Designing a minibinder against a Pedobacter HAD family hydrolase

The target, a HAD family hydrolase from Pedobacter sp., or possibly one domain of it: METAQYLHKYNSFIFEFDDVLYPEKDYFLQVYYLFAQFIEYAEQRDATELLAFMKSDFDSHGHEGIFDRTMFHFNLDEKYRVNFDLLMQNVKLPLKLLLFDGLMRFLQSIAEAGKQIFLMLSGDPVMQLNKIRQTEWNGLEVHLIVYFTEEFGEQSTEANLFTIMGKHGAKAIETLFVGHPSQAILINPSSGINYLEANKLLA

The starting binder, 72 residues long: MLRVTNKKMTKSDFEEFVKSYDGYDEDIDVSELPDGDYLVNIFEYEEDGVKVVDFQLMNKDTPGIYNFVIRQ

Predicted starting complex, target first:
Amino acid sequence: METAQYLHKYNSFIFEFDDVLYPEKDYFLQVYYLFAQFIEYAEQRDATELLAFMKSDFDSHGHEGIFDRTMFHFNLDEKYRVNFDLLMQNVKLPLKLLLFDGLMRFLQSIAEAGKQIFLMLSGDPVMQLNKIRQTEWNGLEVHLIVYFTEEFGEQSTEANLFTIMGKHGAKAIETLFVGHPSQAILINPSSGINYLEANKLLA
Amino acid sequence: MLRVTNKKMTKSDFEEFVKSYDGYDEDIDVSELPDGDYLVNIFEYEEDGVKVVDFQLMNKDTPGIYNFVIRQ
């Protein structure tokens, strides 16, 4: 994969995290595994059956609403939502999160060039910090500056990116945003933002 | 190699249980752990040649996740 063109052209790099640097499924499935073990403890139910349902349901419907669908399917008490949410925020992962190889190598090359690396994380800062703490960074962590967009208030992706650039004096023309494919329709071509879909770095 | 197991035990049984591990440090403080029955998830692995045991405790009757670590 040829990344030299990006290193030459840009001085600042802003990365999204979930499904950009690593597969977010790797976090969710480990939470589901531990939640299934917890329900077996609490209700003497078969954890294997519950986990199998959650895996299949995630594949069909994604993470959003999975507790409700699981609770309905197994007739679980609503009270276990608290335990599920606590695991989502604070779980000790059986396996560290691993970066996609292509993204790890690109991040390493940016750090070696002495250029700026920012992470831009959306969603719950507690959960996102828990993910970061349990990611294998291979020494990159000292080169990263992390922002949680929830702390910026309700803003567009474009506004969040300009907020980060403004805090560091980074010019838009010298900044590359490496983001989730869904951002392609949200980034106005006339905004001045240089956007690269992370999937193009996975090959 | 990561090894993950789980056990059910009371707070006092957990206190005694952790003492059986090589590298147990009396500075492990369970005072914040409420009395009760727990699911104890036990994560055993190696990190930089050091054996590590992580304990993650949950109770169905009180909210909370409690973590303890032994480095062997």
């Amino acid at each position: 994969m040829e990344t030299a063109q990006y290193l030459h052209k840009y001085n600042s790099f802003i990365f999204e995290f979930d499904d950009v640097l690593y597969p977010e499924k790797d976090y969710f499935l480990q939470v589901y595994y531990l939640f299934a073990q917890f329900i077996e403890y609490a209700e003497q139910r078969d954890a294997t059956e519950l986990l199998a349902f959650m895996k299949s349901d995630f594949d069909s419907h994604g993470h959003e609403g999975i507790f409700d669908r699981t609770m309905f399917h197994f007739n679980l008490d609503e009270k276990y939502r608290v335990n599920f949410d606590l695991l989502m925020q604070n779980v000790k992962l059986p396996l560290k999160l691993l970066l996609f190889d292509g993204l790890m190598r690109f991040l390493q090359s940016i750090a070696e060039a002495g250029k700026q690396i920012f992470l831009m994380l959306s969603g719950d800062p507690v959960m996102q910090l828990n993910k970061i703490r349990q990611t294998e960074w291979n020494g990159l962590e000292v080169h990263l500056i992390v922002y949680f967009t929830e702390e910026f208030g309700e803003q567009s992706t474009e506004a969040n990116l300009f907020t980060i650039m403004g805090k560091h004096g980074a010019k838009a023309i010298e900044t590359l945003f490496v983001g989730h494919p869904s951002q392609a329709i949200l980034i106005n071509p006339s905004s001045g933002i240089n956007y690269l879909e992370a999937n193009k770095l996975l090959a | 190699m990561l090894r993950v197991t789980n056990k059910k035990m009371t707070k006092s049984d957990f206190e005694e249980f952790v003492k059986s591990y090589d590298g147990y440090d009396e500075d492990i403080d369970v005072s914040e752990l409420p009395d009760g029955d727990y699911l104890v998830n036990i994560f055993e692995y190696e990190e930089d040649g050091v054996k590590v045991v992580d304990f993650q405790l949950m109770n169905k009757d009180t909210p909370g996740i409690y973590n303890f670590v032994i480095r062997q």

The target site has a helical patch around Phe38 and Tyr41, a second around Leu86, Leu87 and Asn90, and a loop from Val91 to Pro94. The binder meets it with three strands and nearby loops. All structures and outcomes here are computed predictions, untested by experiment. Each candidate is built on the best design so far and compared with it.

1. Problem: Is N59L+G64L predicted to enhance binding to the target? Solution: No, predicted binding falls sharply. Both swaps lie in binder loops, where Asn59 only grazes target Phe38, Tyr41 and Asn83, and Gly64 grazes target Leu86. With the leucines, the binder cannot be placed reliably. Leucine may be too bulky here, or the loop may need backbone angles that glycine and asparagine adopt more easily. The paired change cannot tell us which position matters.

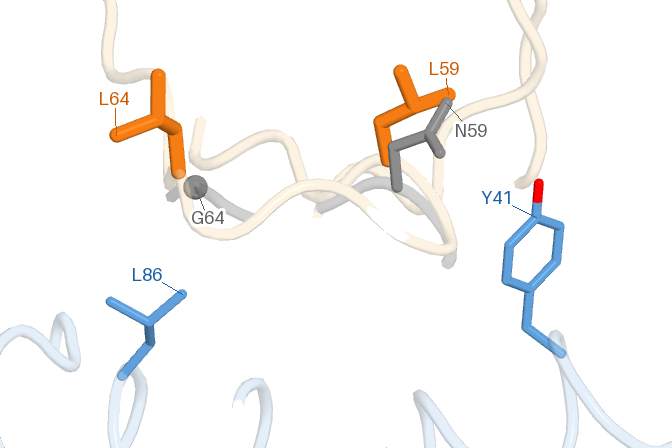
N59L+G64L near target Tyr41 and Leu86, with old side chains in gray, new ones in orange and target residues in blue. These views use one predicted model apiece and draw its polar contacts as dashes; the text counts only contacts that most of the models share.

2. Problem: Rank N6V against the best design so far: which is expected to bind more strongly? Solution: The existing design, by a wide margin. Binder Asn6, on the first strand, makes only glancing contact with target Gln37, and the valine version has no dependable placement. Valine generally suits strands, but its side chain cannot hydrogen bond, so a polar partner for the glutamine may matter more.

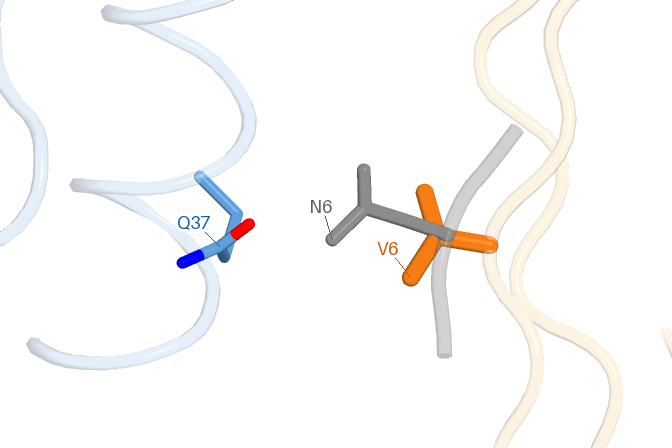
N6V beside target Gln37.

3. Problem: Would Y38K make the binder better? Solution: Probably not; it looks worse. Binder Tyr38, on the second strand, just brushes target Tyr41, and with lysine the binding arrangement becomes uncertain. So faint a contact explains little. Perhaps the aromatic ring supports the binder's own fold in a way a flexible, charged chain cannot.

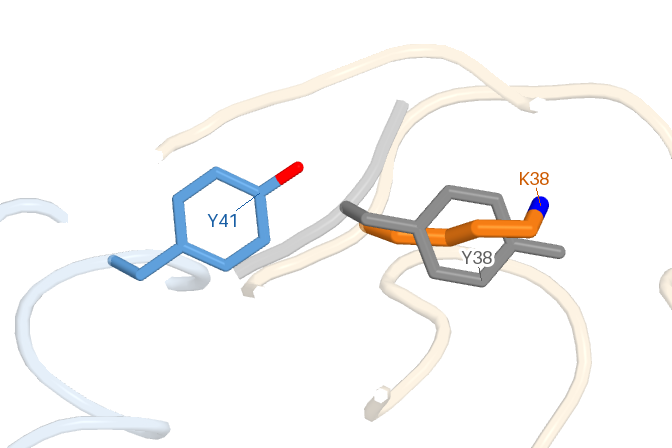
Y38K beside target Tyr41.

4. Problem: Does K60P enhance predicted binding? Solution: No, it greatly reduces it. In its loop, binder Lys60 lies against target Phe38, Tyr41 and Ala42, and its backbone hydrogen bonds to Tyr41. The proline version yields no trustworthy complex. Proline restricts the backbone and has no amide hydrogen, so it plausibly disturbs a loop whose main chain is part of the interface.

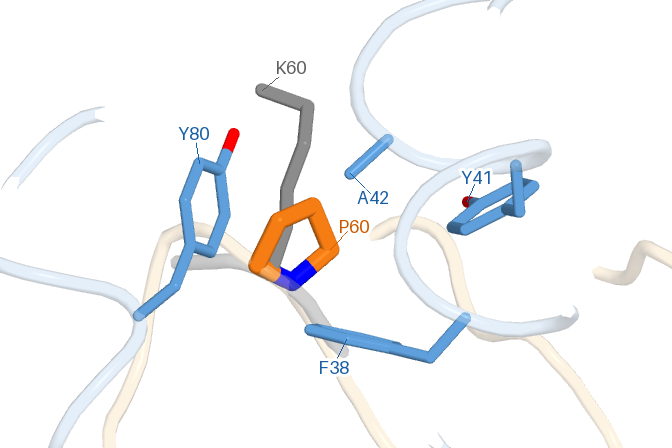
K60P with target Phe38, Tyr41, Ala42 and Tyr80.

5. Problem: Which should bind more strongly in the model, L39F+K60Q or the best design so far? Solution: The existing design, by far. Binder Leu39, on the second strand, nestles against target Phe38 and Tyr41, the same rings that Lys60 reaches. After both swaps, no reliable arrangement emerges. Phenylalanine could crowd the patch, while glutamine is shorter than lysine and uncharged, but this candidate cannot separate those effects.

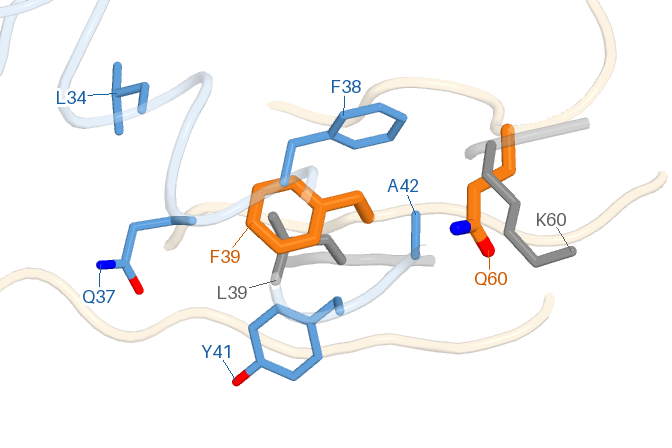
L39F+K60Q with target Leu34, Gln37, Phe38, Tyr41 and Ala42.

6. Problem: Would N59I improve the binder? Solution: Probably not; it looks much worse. The light contacts of binder Asn59 with target Phe38, Tyr41 and Asn83 give way to an uncertain complex. Gly64 is untouched this time, so a change at 59 is enough to do the damage. Taken with the leucine result, this suggests the loop position dislikes bulky hydrophobic side chains, despite the aromatic rings nearby.

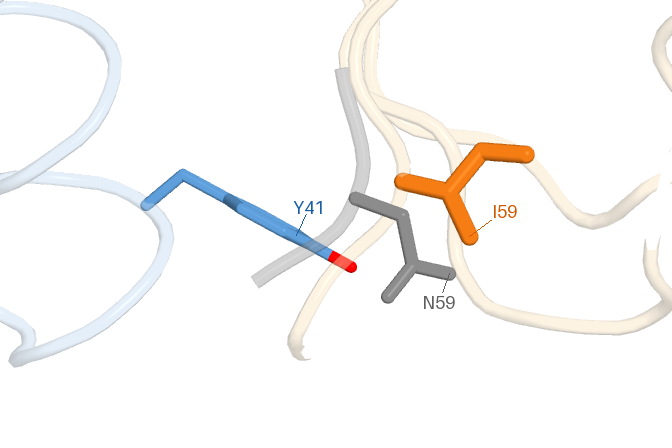
N59I near target Tyr41.

7. Problem: Is Y38F+L39V expected to enhance binding? Solution: No, predicted binding is far weaker. On the binder's second strand, Tyr38 loses its hydroxyl and Leu39 is shortened. The former skims target Tyr41 and the latter rests on Phe38 and Tyr41, but the altered binder cannot be positioned with confidence. Valine may fall short of those rings, though the missing hydroxyl could also contribute.

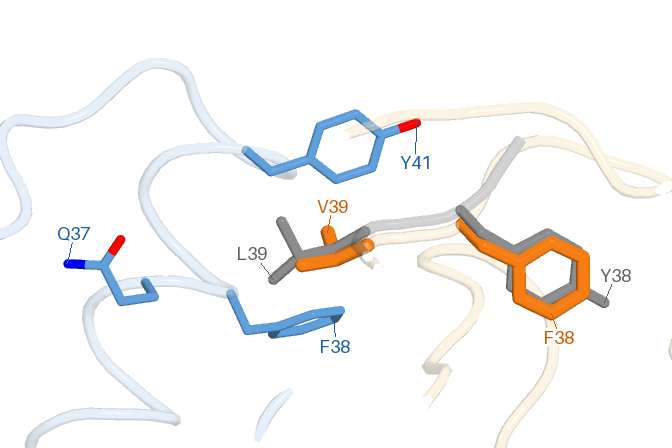
Y38F+L39V with target Gln37, Phe38 and Tyr41.

8. Problem: Rank I65L against the best design so far: which has the stronger predicted binding? Solution: The variant appears much stronger, and I65L is carried forward. In this binder loop, leucine touches the same target residues as isoleucine: Leu86, Leu87 and Asn90. Elsewhere, binder Phe43 loses target Leu34, and binder Lys60 loses target Phe38. These contacts do not explain the gain. Leucine branches farther from the backbone, which may let it settle more comfortably against the helix.

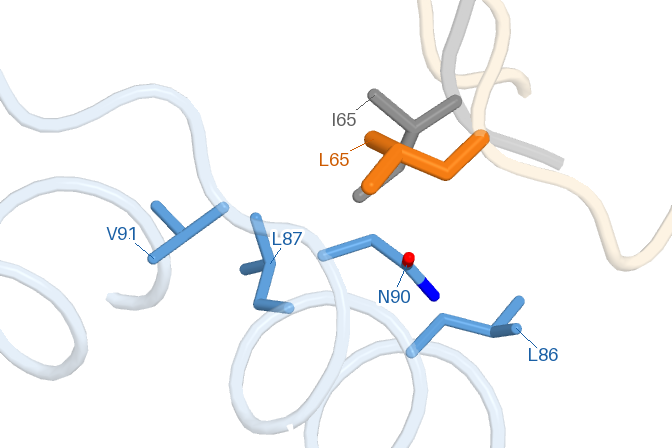
I65L with target Leu86, Leu87, Asn90 and Val91.

9. Problem: Would K8F make the binder better? Solution: Probably not; it looks far worse. On the binder's first strand, phenylalanine leans on target Tyr41 just as Lys8 does. Binder Leu39 gains target Gln37, while binder Leu65 loses target Leu86. That distant loss hints that the rigid ring shifts the binder, whereas lysine's flexible chain can adapt to the tyrosine.

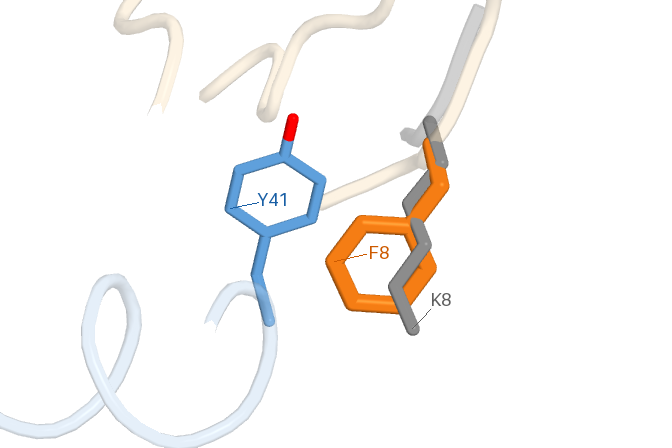
K8F beside target Tyr41.

10. Problem: Does D54E+N59S enhance binding in the prediction? Solution: Yes, it does, and both swaps are kept. On the binder's third strand, Glu54 retains aspartate's packing and salt bridge with target Lys92, while Ser59 stays at the fringe, as asparagine does. New hydrogen bonds join binder Gln56 to the backbone of target Asn90, and the backbone of binder Lys60 to target Lys79. Binder Tyr45 loses its hydrogen bond to Lys92, and binder Leu65 leaves Asn90. Glutamate's reach or serine's small, polar side chain may help, but neither can be credited alone.

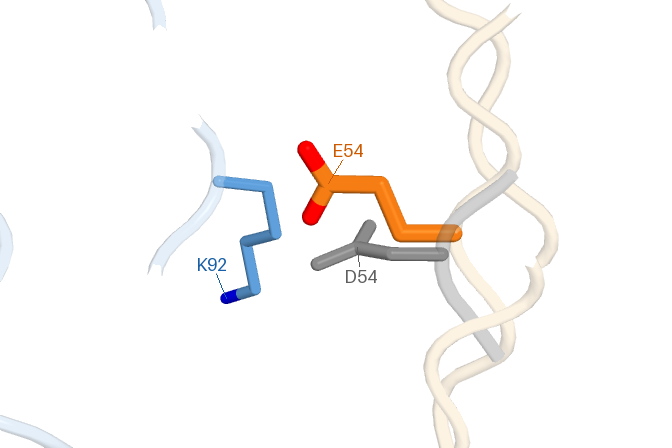
D54E beside target Lys92.

11. Problem: Between L39F and the best design so far, which is predicted to bind more strongly? Solution: The existing design, by a large margin. Binder Phe39 keeps leucine's contacts with target Phe38 and Tyr41 and adds Gln37. However, binder Tyr45 comes off target Lys92, and the hydrogen bonds from binder Gln56 to target Asn90 and from binder Lys60 to target Tyr41 disappear. The larger ring seems to gain local contact at the expense of the overall fit.

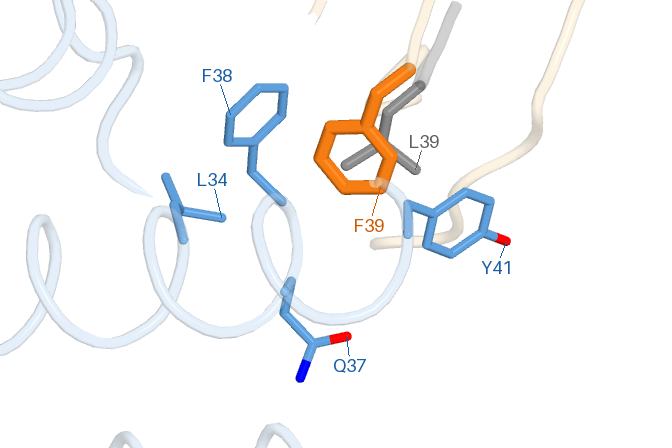
L39F with target Leu34, Gln37, Phe38 and Tyr41.

12. Problem: Would K60P improve the binder now that it carries I65L+D54E+N59S? Solution: Probably not; it looks worse. Binder Pro60 sits against target Phe38, Tyr41 and Ala42, but lacks lysine's backbone hydrogen bonds to target Tyr41 and Lys79. The backbone of binder Tyr38 picks up a bond to Tyr41, and binder Leu65 regains target Asn90, while binder Gln56 loses its bond to Asn90. The added packing apparently cannot repay the disturbed hydrogen bonding, consistent with the earlier proline result.

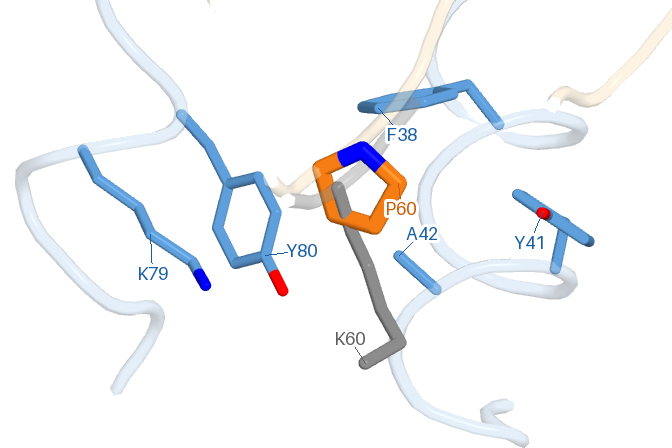
K60P with target Phe38, Tyr41, Ala42, Lys79 and Tyr80.

13. Problem: Is V4H predicted to enhance binding? Solution: Yes, and it joins the best design so far. On the binder's first strand, Val4 touches target Pro94, whereas His4 lies against Tyr33 and Leu34 on a target helix. Binder Gln56 gains packing with target Lys92, and binder Leu65 trades target Leu87 for Asn90. Histidine's longer, flat side chain probably helps by reaching an aromatic and aliphatic surface that valine misses.

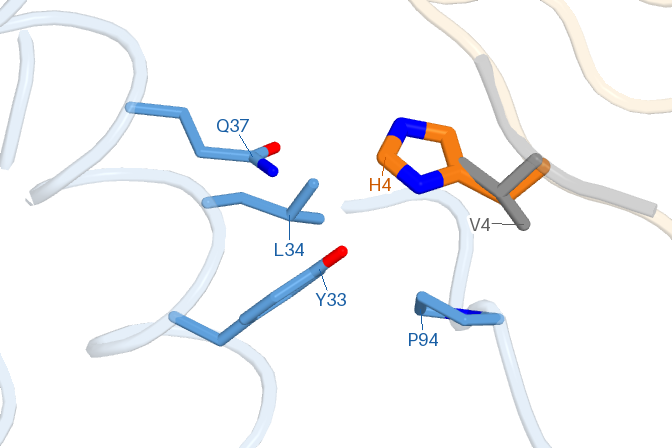
V4H with target Tyr33, Leu34, Gln37 and Pro94.

14. Problem: Rank Q56F+M58L against the best design so far: which is expected to bind more strongly? Solution: The existing design, by far. On the binder's third strand, Gln56 hydrogen bonds to the backbone of target Asn90 and Lys92. Phenylalanine cannot, and instead contacts Leu87, Asn90 and Val91. Binder Leu58 keeps methionine's contacts with target Phe38 and Leu87 but misses Asn83. Binder His4 also loses target Leu34, and binder Lys60 loses its bond to target Tyr41. Leaving target backbone groups unpaired is a plausible cost, but either swap could be responsible.

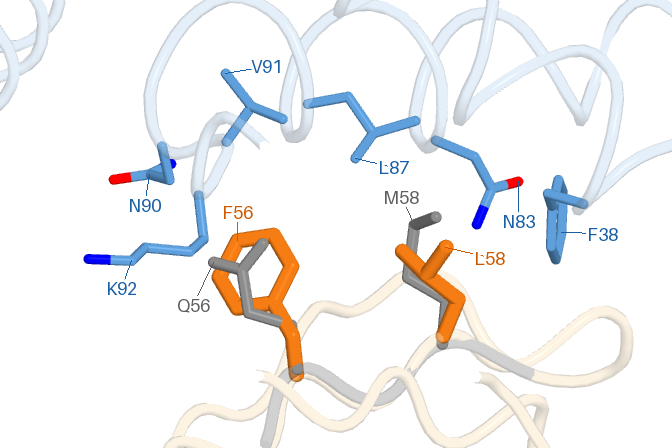
Q56F+M58L with target Phe38, Asn83, Leu87, Asn90, Val91 and Lys92.

15. Problem: Would E54Q make the binder better? Solution: Probably not; it looks about the same, so Glu54 stays. Binder Gln54 still lies along target Lys92 but cannot form the salt bridge, and binder Leu65 regains target Leu87. The charge therefore seems dispensable, perhaps because water weakens such ion pairs, or because the regained contact compensates.

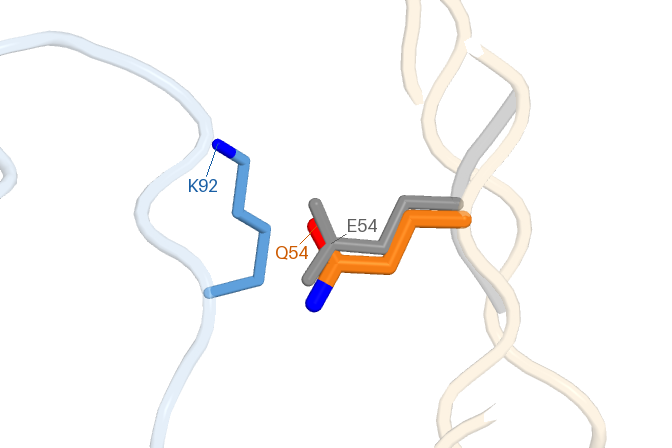
E54Q beside target Lys92.

The best design overall carries V4H+D54E+N59S+I65L. It is predicted to bind far better than the starting design, with a confidently modelled interface.

Its sequence: MLRHTNKKMTKSDFEEFVKSYDGYDEDIDVSELPDGDYLVNIFEYEEDGVKVVEFQLMSKDTPGLYNFVIRQ

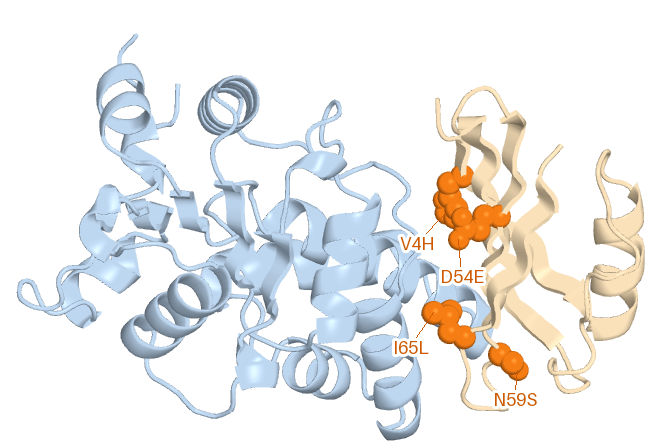
The whole final complex, with the target in pale blue, the binder in pale orange and side chains that differ from the start as orange spheres.

What does this target want from a binder? Around target Phe38 and Tyr41, the predictions favor a medium-sized aliphatic side chain at binder Leu39, flexible chains at Lys8 and Met58, and a loop at Lys60 whose backbone can hydrogen bond. They favor leucine at binder position 65 against target Leu86 and Asn90, and histidine at position 4 against target Tyr33 and Leu34.

The polar positions in the preferred model are binder Asn6, which hydrogen bonds to target Gln37, and binder Gln56, which bonds to the backbone of target Asn90 and Lys92. Binder Phe43, Tyr45 and Glu54 surround Lys92, though neutral glutamine serves about as well at 54. Binder position 59 appears best kept small and polar.

The predictions argue against phenylalanine at binder positions 8 and 39, valine at 6, lysine at 38, bulky hydrophobic residues at 59 and proline at 60. On this surface, they favor a close fit that preserves backbone hydrogen bonds over added hydrophobic bulk.